The starting design, a 68-residue minibinder of three helices, had no reliably predicted position on its target, the non-heme iron oxygenase ferredoxin subunit of a Euryarchaeota archaeon.

Target sequence, possibly a single domain of the protein: MGDSGVRRSVRVDAGPESDVPEGTATCATLGQRAVALFKVGGKVYCLDNRCTHLGGPLCEGDLDDHVVQCPLHGSRFDVRTGQVVGPPARTPVRSYPAGVDGGRVWVDLP

Starting binder sequence: QLEKKKKRYKRIHKKYAKETVEYYEEYFKSKEFNEEEYEYDKKLYNYFKEVKENESEAGFEEVFKLLN

Computed backbone of the complex, before any changes:
């Protein structure tokens, strides 16, 4: 309705939690949006899949604690925020609120 | 498993080699280019150029170590 018109996000189902193993990056497509899902300490995080350096696939990157490393040129990002923690990337990757409910992953998309 | 990881990286490098070469060629022409501080950038450029032009894996092991 009109009051919900100020809402900036839509919660979508991103599949079973079991598809996102602890300590890994996982590829997912939510509608037309390619994202990367990460599980650290039982919590799920979601970033755009494209590294801000040259569009490398973060869902194929290596996850060490909360830091994902892009497999093309080694850019590193904090999966909780999308912030750059290592070059050559210079700008953050977009992050989306995400979590687990009832054994399924949810993601809030704009 | 290390061998599966290397195989995955080789596939990714092949898929993105063209875009990577284009990035470096523009960077090397820019005011931001610093050849003295980025000698390893030239190593990466030459590697991705070889991957792009010949689908070669030459130099992969050195690059793989730089990423780790």
């Amino acid at each position: 309705m009109g009051d919900s018109g100020v809402r900036r996000s839509v919660r979508v189902d991103a599949g079973p939690e079991s598809d996102v193993p602890e300590g890994t990056a996982t590829c997912a497509t939510l509608g037309q949006r390619a994202v990367a899902l990460f599980k650290v300490g039982g919590k799920v995080y979601c970033l755009d899949n494209r590294c801000t350096h040259l569009g490398g696939p973060l869902c194929e990157g290596d996850l060490d604690d909360h830091v994902v490393q892009c497999p093309l040129h080694g850019s590193r990002f904090d999966v909780r925020t999308g912030q750059v923690v290592g070059p050559p990337a210079r700008t953050p990757v977009r992050s989306y609120p995400a979590g687990v409910d009832g054994g399924r992953v949810w993601v809030d998309l704009p | 498993q290390l061998e599966k990881k290397k195989k995955r990286y080789k596939r990714i490098h092949k898929k993105y080699a063209k875009e990577t070469v284009e990035y470096y060629e523009e960077y090397f022409k820019s005011k931001e280019f610093n050849e003295e501080e980025y000698e390893y950038d030239k190593k990466l450029y030459n590697y991705f150029k070889e991957v792009k032009e010949n689908e070669s894996e030459a130099g992969f092991e050195e690059v793989f170590k730089l990423l780790n």

The structures and binding outcomes described here were all computed, not measured. Each candidate was made from the running best and compared with it, and substitutions were carried forward only where stated.

Candidate 1 carried Arg11→Ala, in the binder's first helix, and was predicted to be tolerated without gain. The alanine made no consistent contact with the target, and the uncertain placement of the starting design left the arginine's role unknown.

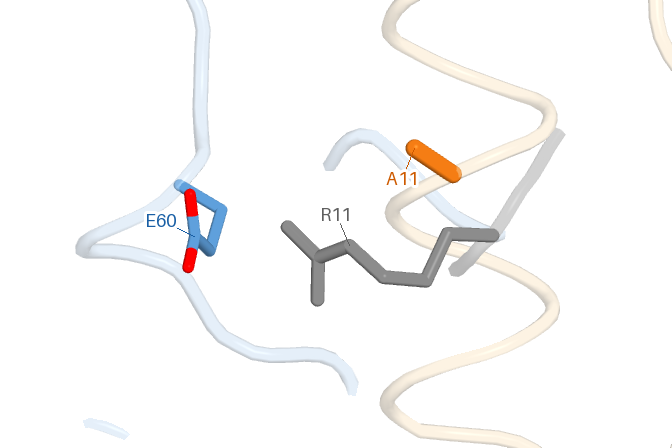
Binder substitution Arg11→Ala is shown with target Glu60, with the old side chain in gray, the new one in orange and the target in blue. The close-ups each come from a single predicted structure, whose polar contacts are dashed; the text follows the consensus of the predictions, so the two can differ.

Candidate 2 combined Tyr24→Leu in the first helix with Leu67→Asn in the third, and the calculation neither favored nor disfavored it. The binder had no dependable placement before or after, so no contacts could be assigned to either position.

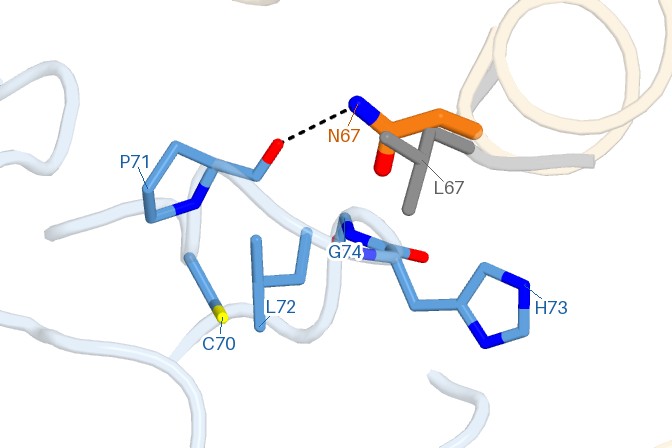
Binder Leu67→Asn is shown with target Cys70 through Gly74, the old binder overlaid on the new pose.

Candidate 3, Tyr23→Glu in the first helix, was strongly favored by the calculation. The previously unsettled binder now took a defined position, in which Glu23 formed a salt bridge with target Arg50 and lay against target Leu54. Glutamate offers a negative charge that tyrosine lacks, and pairing it with the arginine plausibly anchored the helix. This candidate became the running best.

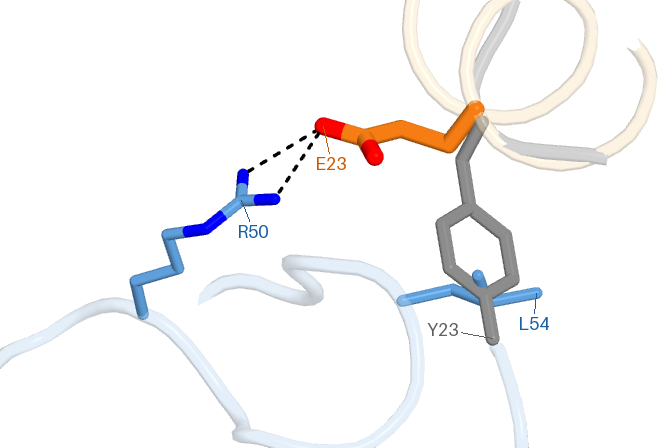
Binder Tyr23→Glu is shown with target Arg50 and Leu54, the old binder overlaid on the new pose.

Candidate 4 paired Thr20→Asp in the first helix with Leu67→Ile in the third and was predicted to be advantageous. Asp20 kept the threonine's hydrogen bond to target His73 and added packing against target Leu72 and His73. Ile67, like leucine, touched those residues and made a backbone hydrogen bond to target Gln69, but it also reached target Gly74. New hydrogen bonds joined binder Arg8 to the backbone of target Gly61 and binder Asn68 to target Gln69. This comparison could not divide the credit, and both substitutions entered the running best.

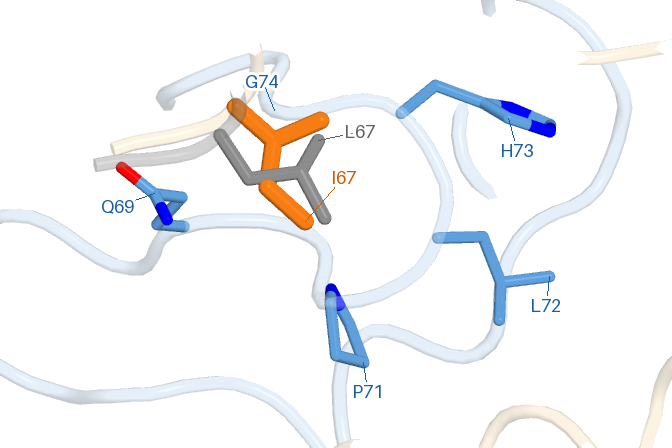
Binder Leu67→Ile is shown with target Gln69 and Pro71 through Gly74.

In candidate 5, Asp20→Gln was disfavored. Glutamine still touched target Leu72 but left target His73, bonding instead to the backbone of target Leu54. Binder Tyr24 picked up a hydrogen bond to that histidine, while binder Tyr40 lost its hold on target His73 and Pro88, and binder Arg8 its bond to target Gly61. The longer, neutral side chain appeared to fit this site less well.

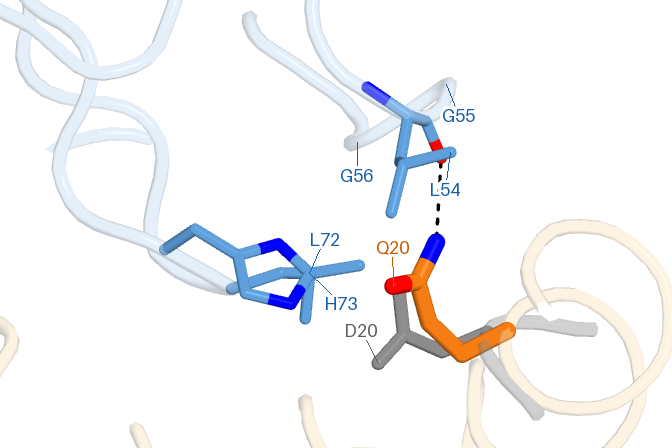
Binder Asp20→Gln is shown with target Leu54, Gly55, Gly56, Leu72 and His73.

Candidate 6, the reversion Ile67→Leu, was predicted to be tolerated. Leucine retained the contacts with target Gln69, Leu72 and His73, although the contact with target Gly74 and the hydrogen bond from binder Asn68 disappeared. Since these losses made little difference, Asp20 was the likely source of the gain in candidate 4. The running best kept Ile67.

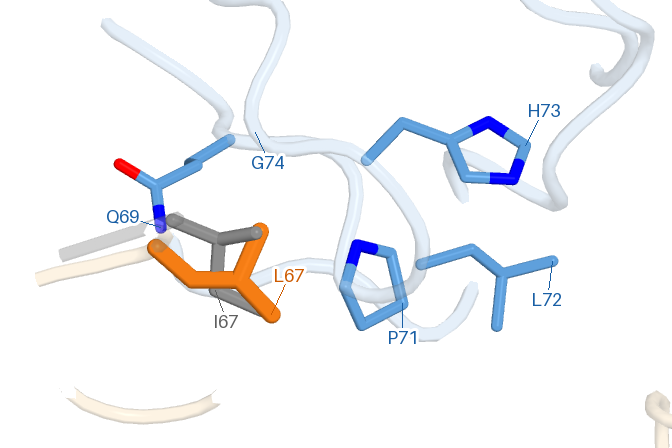
Binder Ile67→Leu is shown with target Gln69 and Pro71 through Gly74.

Candidate 7 brought together Glu19→Lys in the first helix, Asn46→Asp in the second and Glu57→Thr in a loop, and was predicted to be severely damaging. None of the original residues had engaged the target consistently. The binder adopted a different pose, with Lys19 against target His53 and Leu54, while binder Asp46 and Thr57 had no stable partners. The contacts did not reveal which substitution caused the shift.

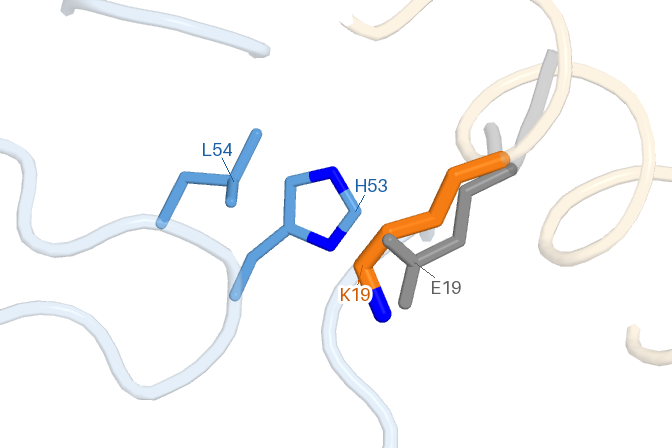
Binder Glu19→Lys is shown with target His53 and Leu54, the old binder overlaid on the new pose.

Candidate 8, with Glu23→Phe and Ile67→Leu, was strongly disfavored. Phe23 rested against target Arg50, Leu54 and Gly55 but could not replace the glutamate's salt bridge. Leu67 again gave up target Gly74, and binder Arg8, Tyr9 and Asn68 lost hydrogen bonds, although binder Asn34 gained contact with target Arg90. Because Ile67→Leu alone had been tolerated, the loss of the acid at position 23 was the probable cause.

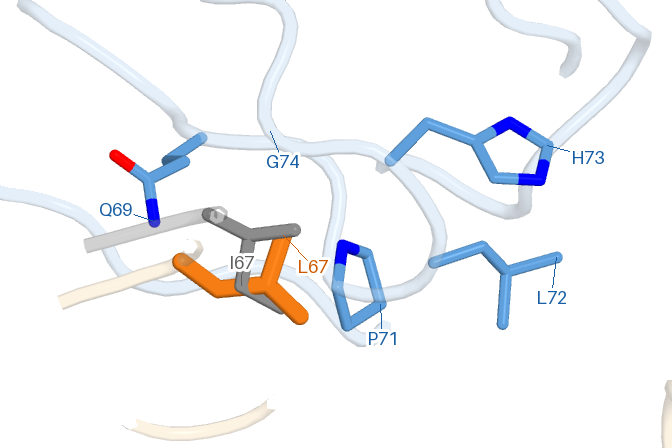
Binder Ile67→Leu is drawn beside target Gln69, Pro71, Leu72, His73 and Gly74.

Asp20→Met, in candidate 9, was predicted to be highly damaging. Methionine touched target Leu54, Leu72 and His73 but lacked the aspartate's hydrogen bond to the histidine, which bonded to binder Tyr24 instead. In the second helix, binder Tyr40 lost its contacts with target His73 and Pro88, and binder Asp41 its hydrogen bond to target His53. Added nonpolar contact apparently could not make up for the disturbed polar network.

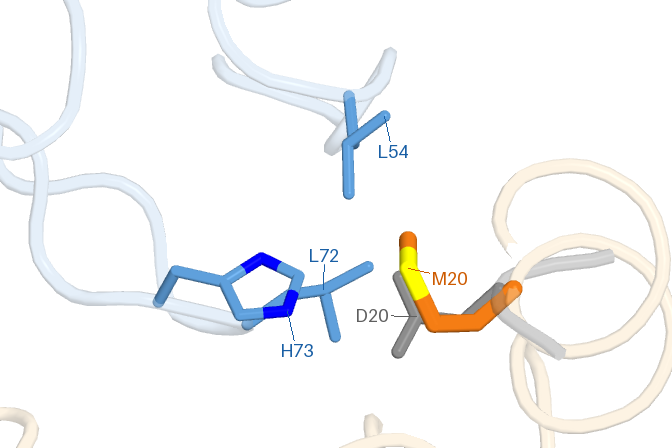
Binder Asp20→Met is shown with target Leu54, Leu72 and His73.

Candidate 10 joined Asp20→Pro to Phe48→Val, in the second helix, and the calculation strongly disfavored it. Both original residues had lain against target Leu72, and the variant could no longer be placed reliably. Proline lacks both the aspartate's hydrogen-bonding side chain and the backbone amide hydrogen that a helix uses, making it a plausible cause, though it was not tested alone.

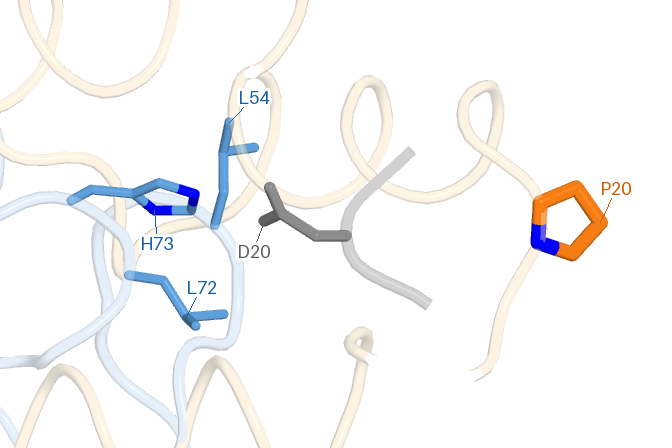
Binder Asp20→Pro is shown with target Leu54, Leu72 and His73, the variant overlaid on the earlier pose.

In candidate 11, the loop substitution Glu37→Asp and Phe48→Tyr were together predicted to be tolerated. Asp37 preserved the salt bridge to target Arg90 but lost the glutamate's contact with target Pro88. Tyr48 stayed against target Leu72 and added a hydrogen bond to its backbone, while binder Arg8 lost its bond to target Gly61. These changes were either minor or offsetting, and the running best stood.

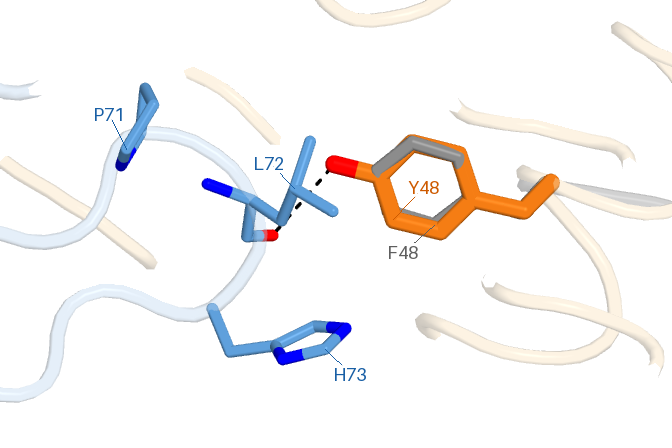
Binder Phe48→Tyr is shown with target Pro71, Leu72 and His73.

Candidate 12 carried Phe48→Ile alone and was neither favored nor disfavored. The aromatic ring had reached target Leu72, whereas isoleucine made no lasting contact with the target. Packing from binder position 48 therefore seemed dispensable, which also pointed toward proline as the problem in candidate 10.

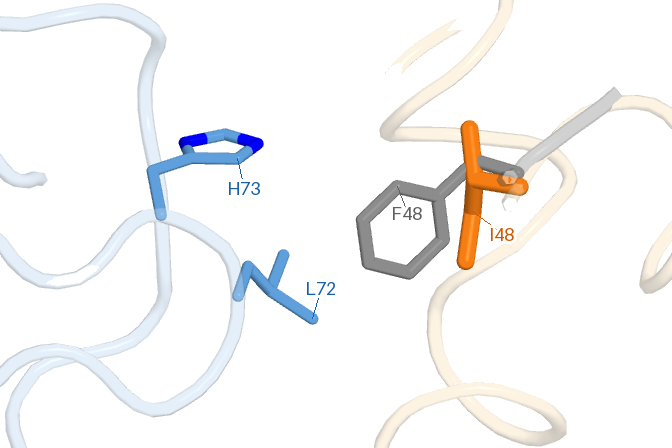
Binder Phe48→Ile is shown with target Leu72 and His73.

Candidate 13 altered the second helix with Tyr40→Phe and Leu44→His, a pair predicted to be tolerated without benefit. Lacking the hydroxyl, Phe40 lost the hydrogen bond to the backbone of target His73 but lay against that residue and target Pro88. Binder His44 touched target His73 as leucine had. Binder Tyr9, Asp20 and Asp41 lost contacts, while binder Lys5 engaged target Asp62 and Gln69 and approached the like charge of target Arg76. Gains and losses may have balanced.

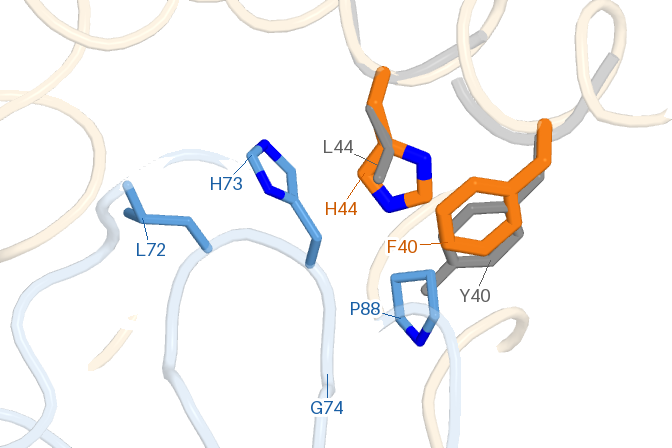
Binder Tyr40→Phe and Leu44→His are shown with target Leu72, His73, Gly74 and Pro88.

Candidate 14, combining Asp20→Glu with the loop substitution Asn34→Gln, was disfavored by the calculation. Glu20 reproduced the aspartate's contacts with target Leu72 and His73. Gln34 packed against and hydrogen-bonded to target Arg90, which asparagine had only grazed. The contacts thus did not explain the result. Extra length at position 20 may have been unhelpful, as with glutamine there, but the substitutions were not separated.

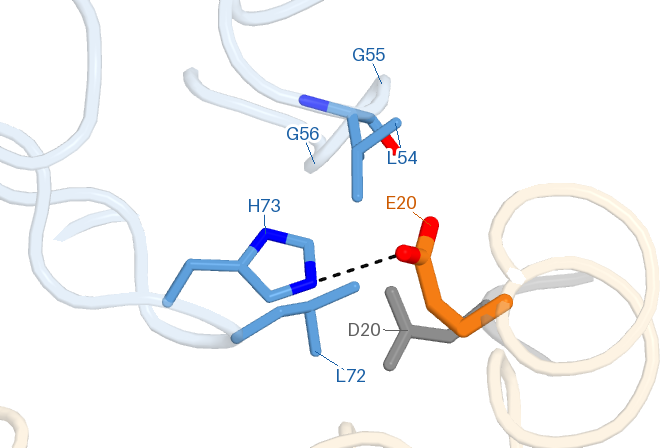
Binder Asp20→Glu is shown with target Leu54, Gly55, Gly56, Leu72 and His73.

Candidate 15 contained Asp20→Tyr, Asn34→Asp and the C-terminal Asn68→Gln, and was predicted to be severely damaging. Tyr20 left target His73 and spread over target Leu54 through Pro57 and Leu72, bonding to the backbone of Gly55 and Gly56 in that stretch. Binder Asp34 had no stable partner, and binder Gln68 held target Gln69 through a backbone hydrogen bond. Binder Arg8 and Tyr9 lost bonds to target Gly61 and Gln69, respectively. The result was consistent with a poor fit for bulk at position 20, without isolating it.

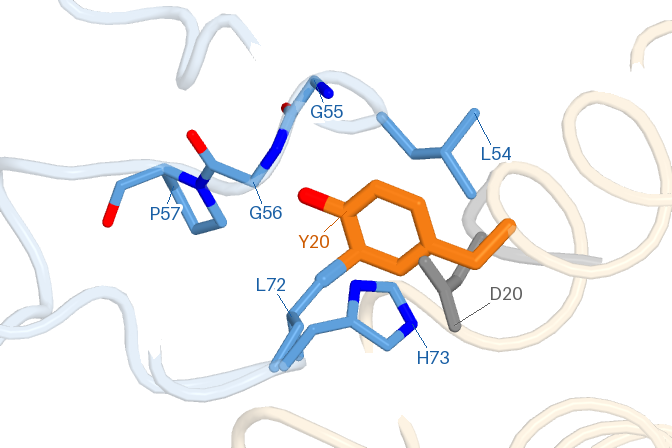
Binder Asp20→Tyr is shown with target Leu54 through Pro57, Leu72 and His73.

Arg8→Lys in the first helix, Glu23→Tyr and Phe48→Tyr made up candidate 16, which was strongly disfavored. Lys8 kept the arginine's salt bridge to target Asp62 and its bond to the backbone of target Glu60, but not the bond to target Gly61. Tyr48 behaved as in candidate 11. Tyr23 still touched target Leu54 but had no salt bridge to target Arg50, the most likely reason for the decline given candidates 3 and 8.

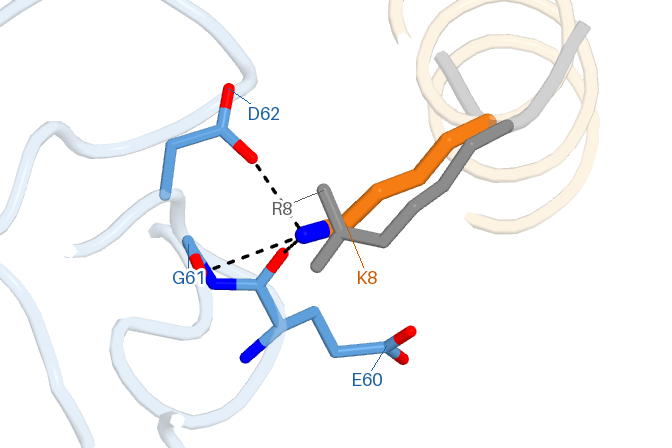
Binder Arg8→Lys is shown with target Glu60, Gly61 and Asp62.

Candidate 17 carried Arg8→Tyr, Glu37→Tyr and Tyr40→Leu and was predicted to be highly damaging. No trustworthy pose remained. The substitutions removed the charges that had paired with target Asp62 and Arg90, along with the tyrosine that had engaged target His73 and Pro88. Losing several polar anchors at once probably unseated the binder, although their separate contributions were unknown.

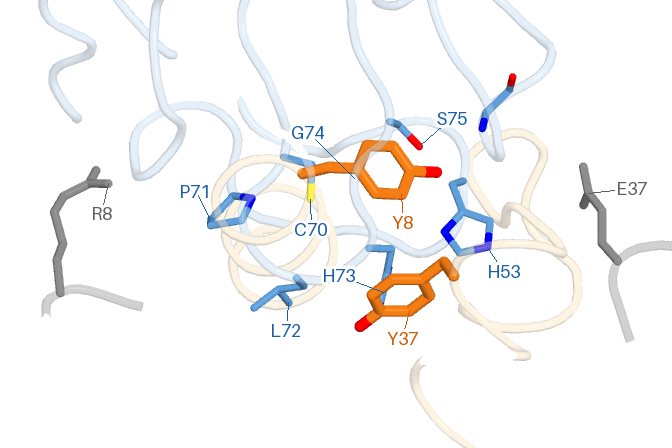
Binder Arg8→Tyr and Glu37→Tyr are shown with target His53, Cys70 through Ser75 and Ala89, the variant overlaid on the earlier pose.

In candidate 18, Ile12→Trp in the first helix together with Ile67→Ser was strongly disfavored. Trp12 kept the isoleucine's contacts with target Glu60 and Pro71 and extended to target Pro57. Ser67 made backbone hydrogen bonds to target Gln69 and Arg76 but no longer covered target Leu72 and His73. Binder Lys5 and His13 gained contacts, whereas binder Arg8 lost its bonds to the target backbone and binder Lys15 its salt bridge to target Glu60. Crowding by tryptophan, reduced nonpolar cover from serine, or both could have been responsible.

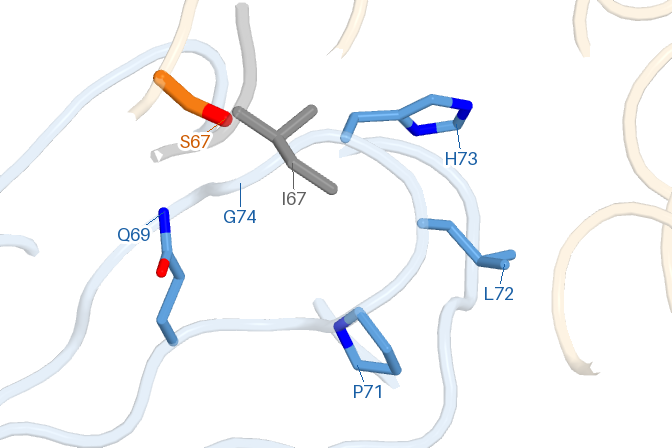
Binder Ile67→Ser is shown with target Gln69 and Pro71 through Gly74.

Candidate 19 combined Glu19→Lys, the loop substitution Glu32→Asn and Asn46→Asp, and was predicted to be advantageous. Positions 32 and 46 had no consistent target contact before or after, and position 19, formerly unengaged, now placed a positive charge near target Arg50, so local contacts did not explain the gain. Elsewhere, binder Lys5 engaged target Asp62 and Gln69, binder His13 replaced Ile67 against target Leu72, and binder Tyr9 lost its hydrogen bond to target Asp62. Lys19 and Asp46 had also appeared in candidate 7, so the differing loop substitution evidently mattered. All three substitutions were retained.

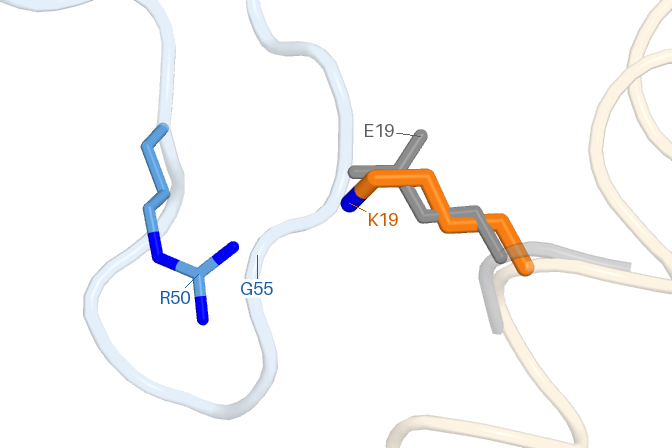
Binder Glu19→Lys is shown with target Arg50 and Gly55.

Candidate 19 was the best design overall, with a confidently predicted interface, and the calculation strongly favored it over the start. It carried Glu19→Lys, Thr20→Asp, Tyr23→Glu, Glu32→Asn, Asn46→Asp and Leu67→Ile.

Final binder sequence: QLEKKKKRYKRIHKKYAKKDVEEYEEYFKSKNFNEEEYEYDKKLYDYFKEVKENESEAGFEEVFKLIN

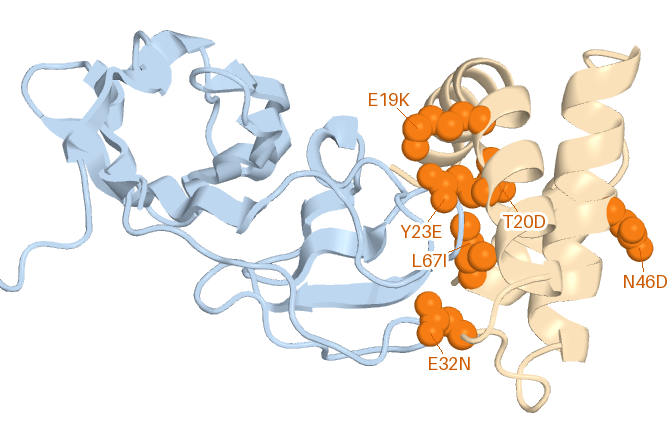
The final complex is shown with the target in pale blue, the binder in pale orange and the side chains that differ from the start as orange spheres.

Taken together, the predictions most clearly favored two acidic residues on the binder's first helix: glutamate at position 23, paired with target Arg50, and the short aspartate at position 20, hydrogen-bonded to target His73. Around them, binder Tyr9, Ile12, Tyr16, Tyr24, Tyr27, Leu44 and Ile67 supplied aromatic or aliphatic cover for target Leu54, Pro57 and Pro71 through His73. Complementary charges completed the modelled interface, with binder Lys5, Arg8 and Lys15 facing target Glu60 and Asp62, and binder Glu36 and Glu37 facing target Arg90. Many of these supporting positions were never varied alone.

The calculation accepted leucine or isoleucine at binder position 67 and isoleucine at 48 and, in combinations, aspartate at 37, phenylalanine at 40, histidine at 44 and tyrosine at 48. It disfavored designs with an aromatic residue at 23, a longer side chain or proline at 20, tryptophan at 12 together with serine at 67, or simultaneous loss of the polar anchors at 8, 37 and 40. At positions 20 and 23 especially, the predictions favored a well-placed acid over a larger side chain that merely touched more of the target.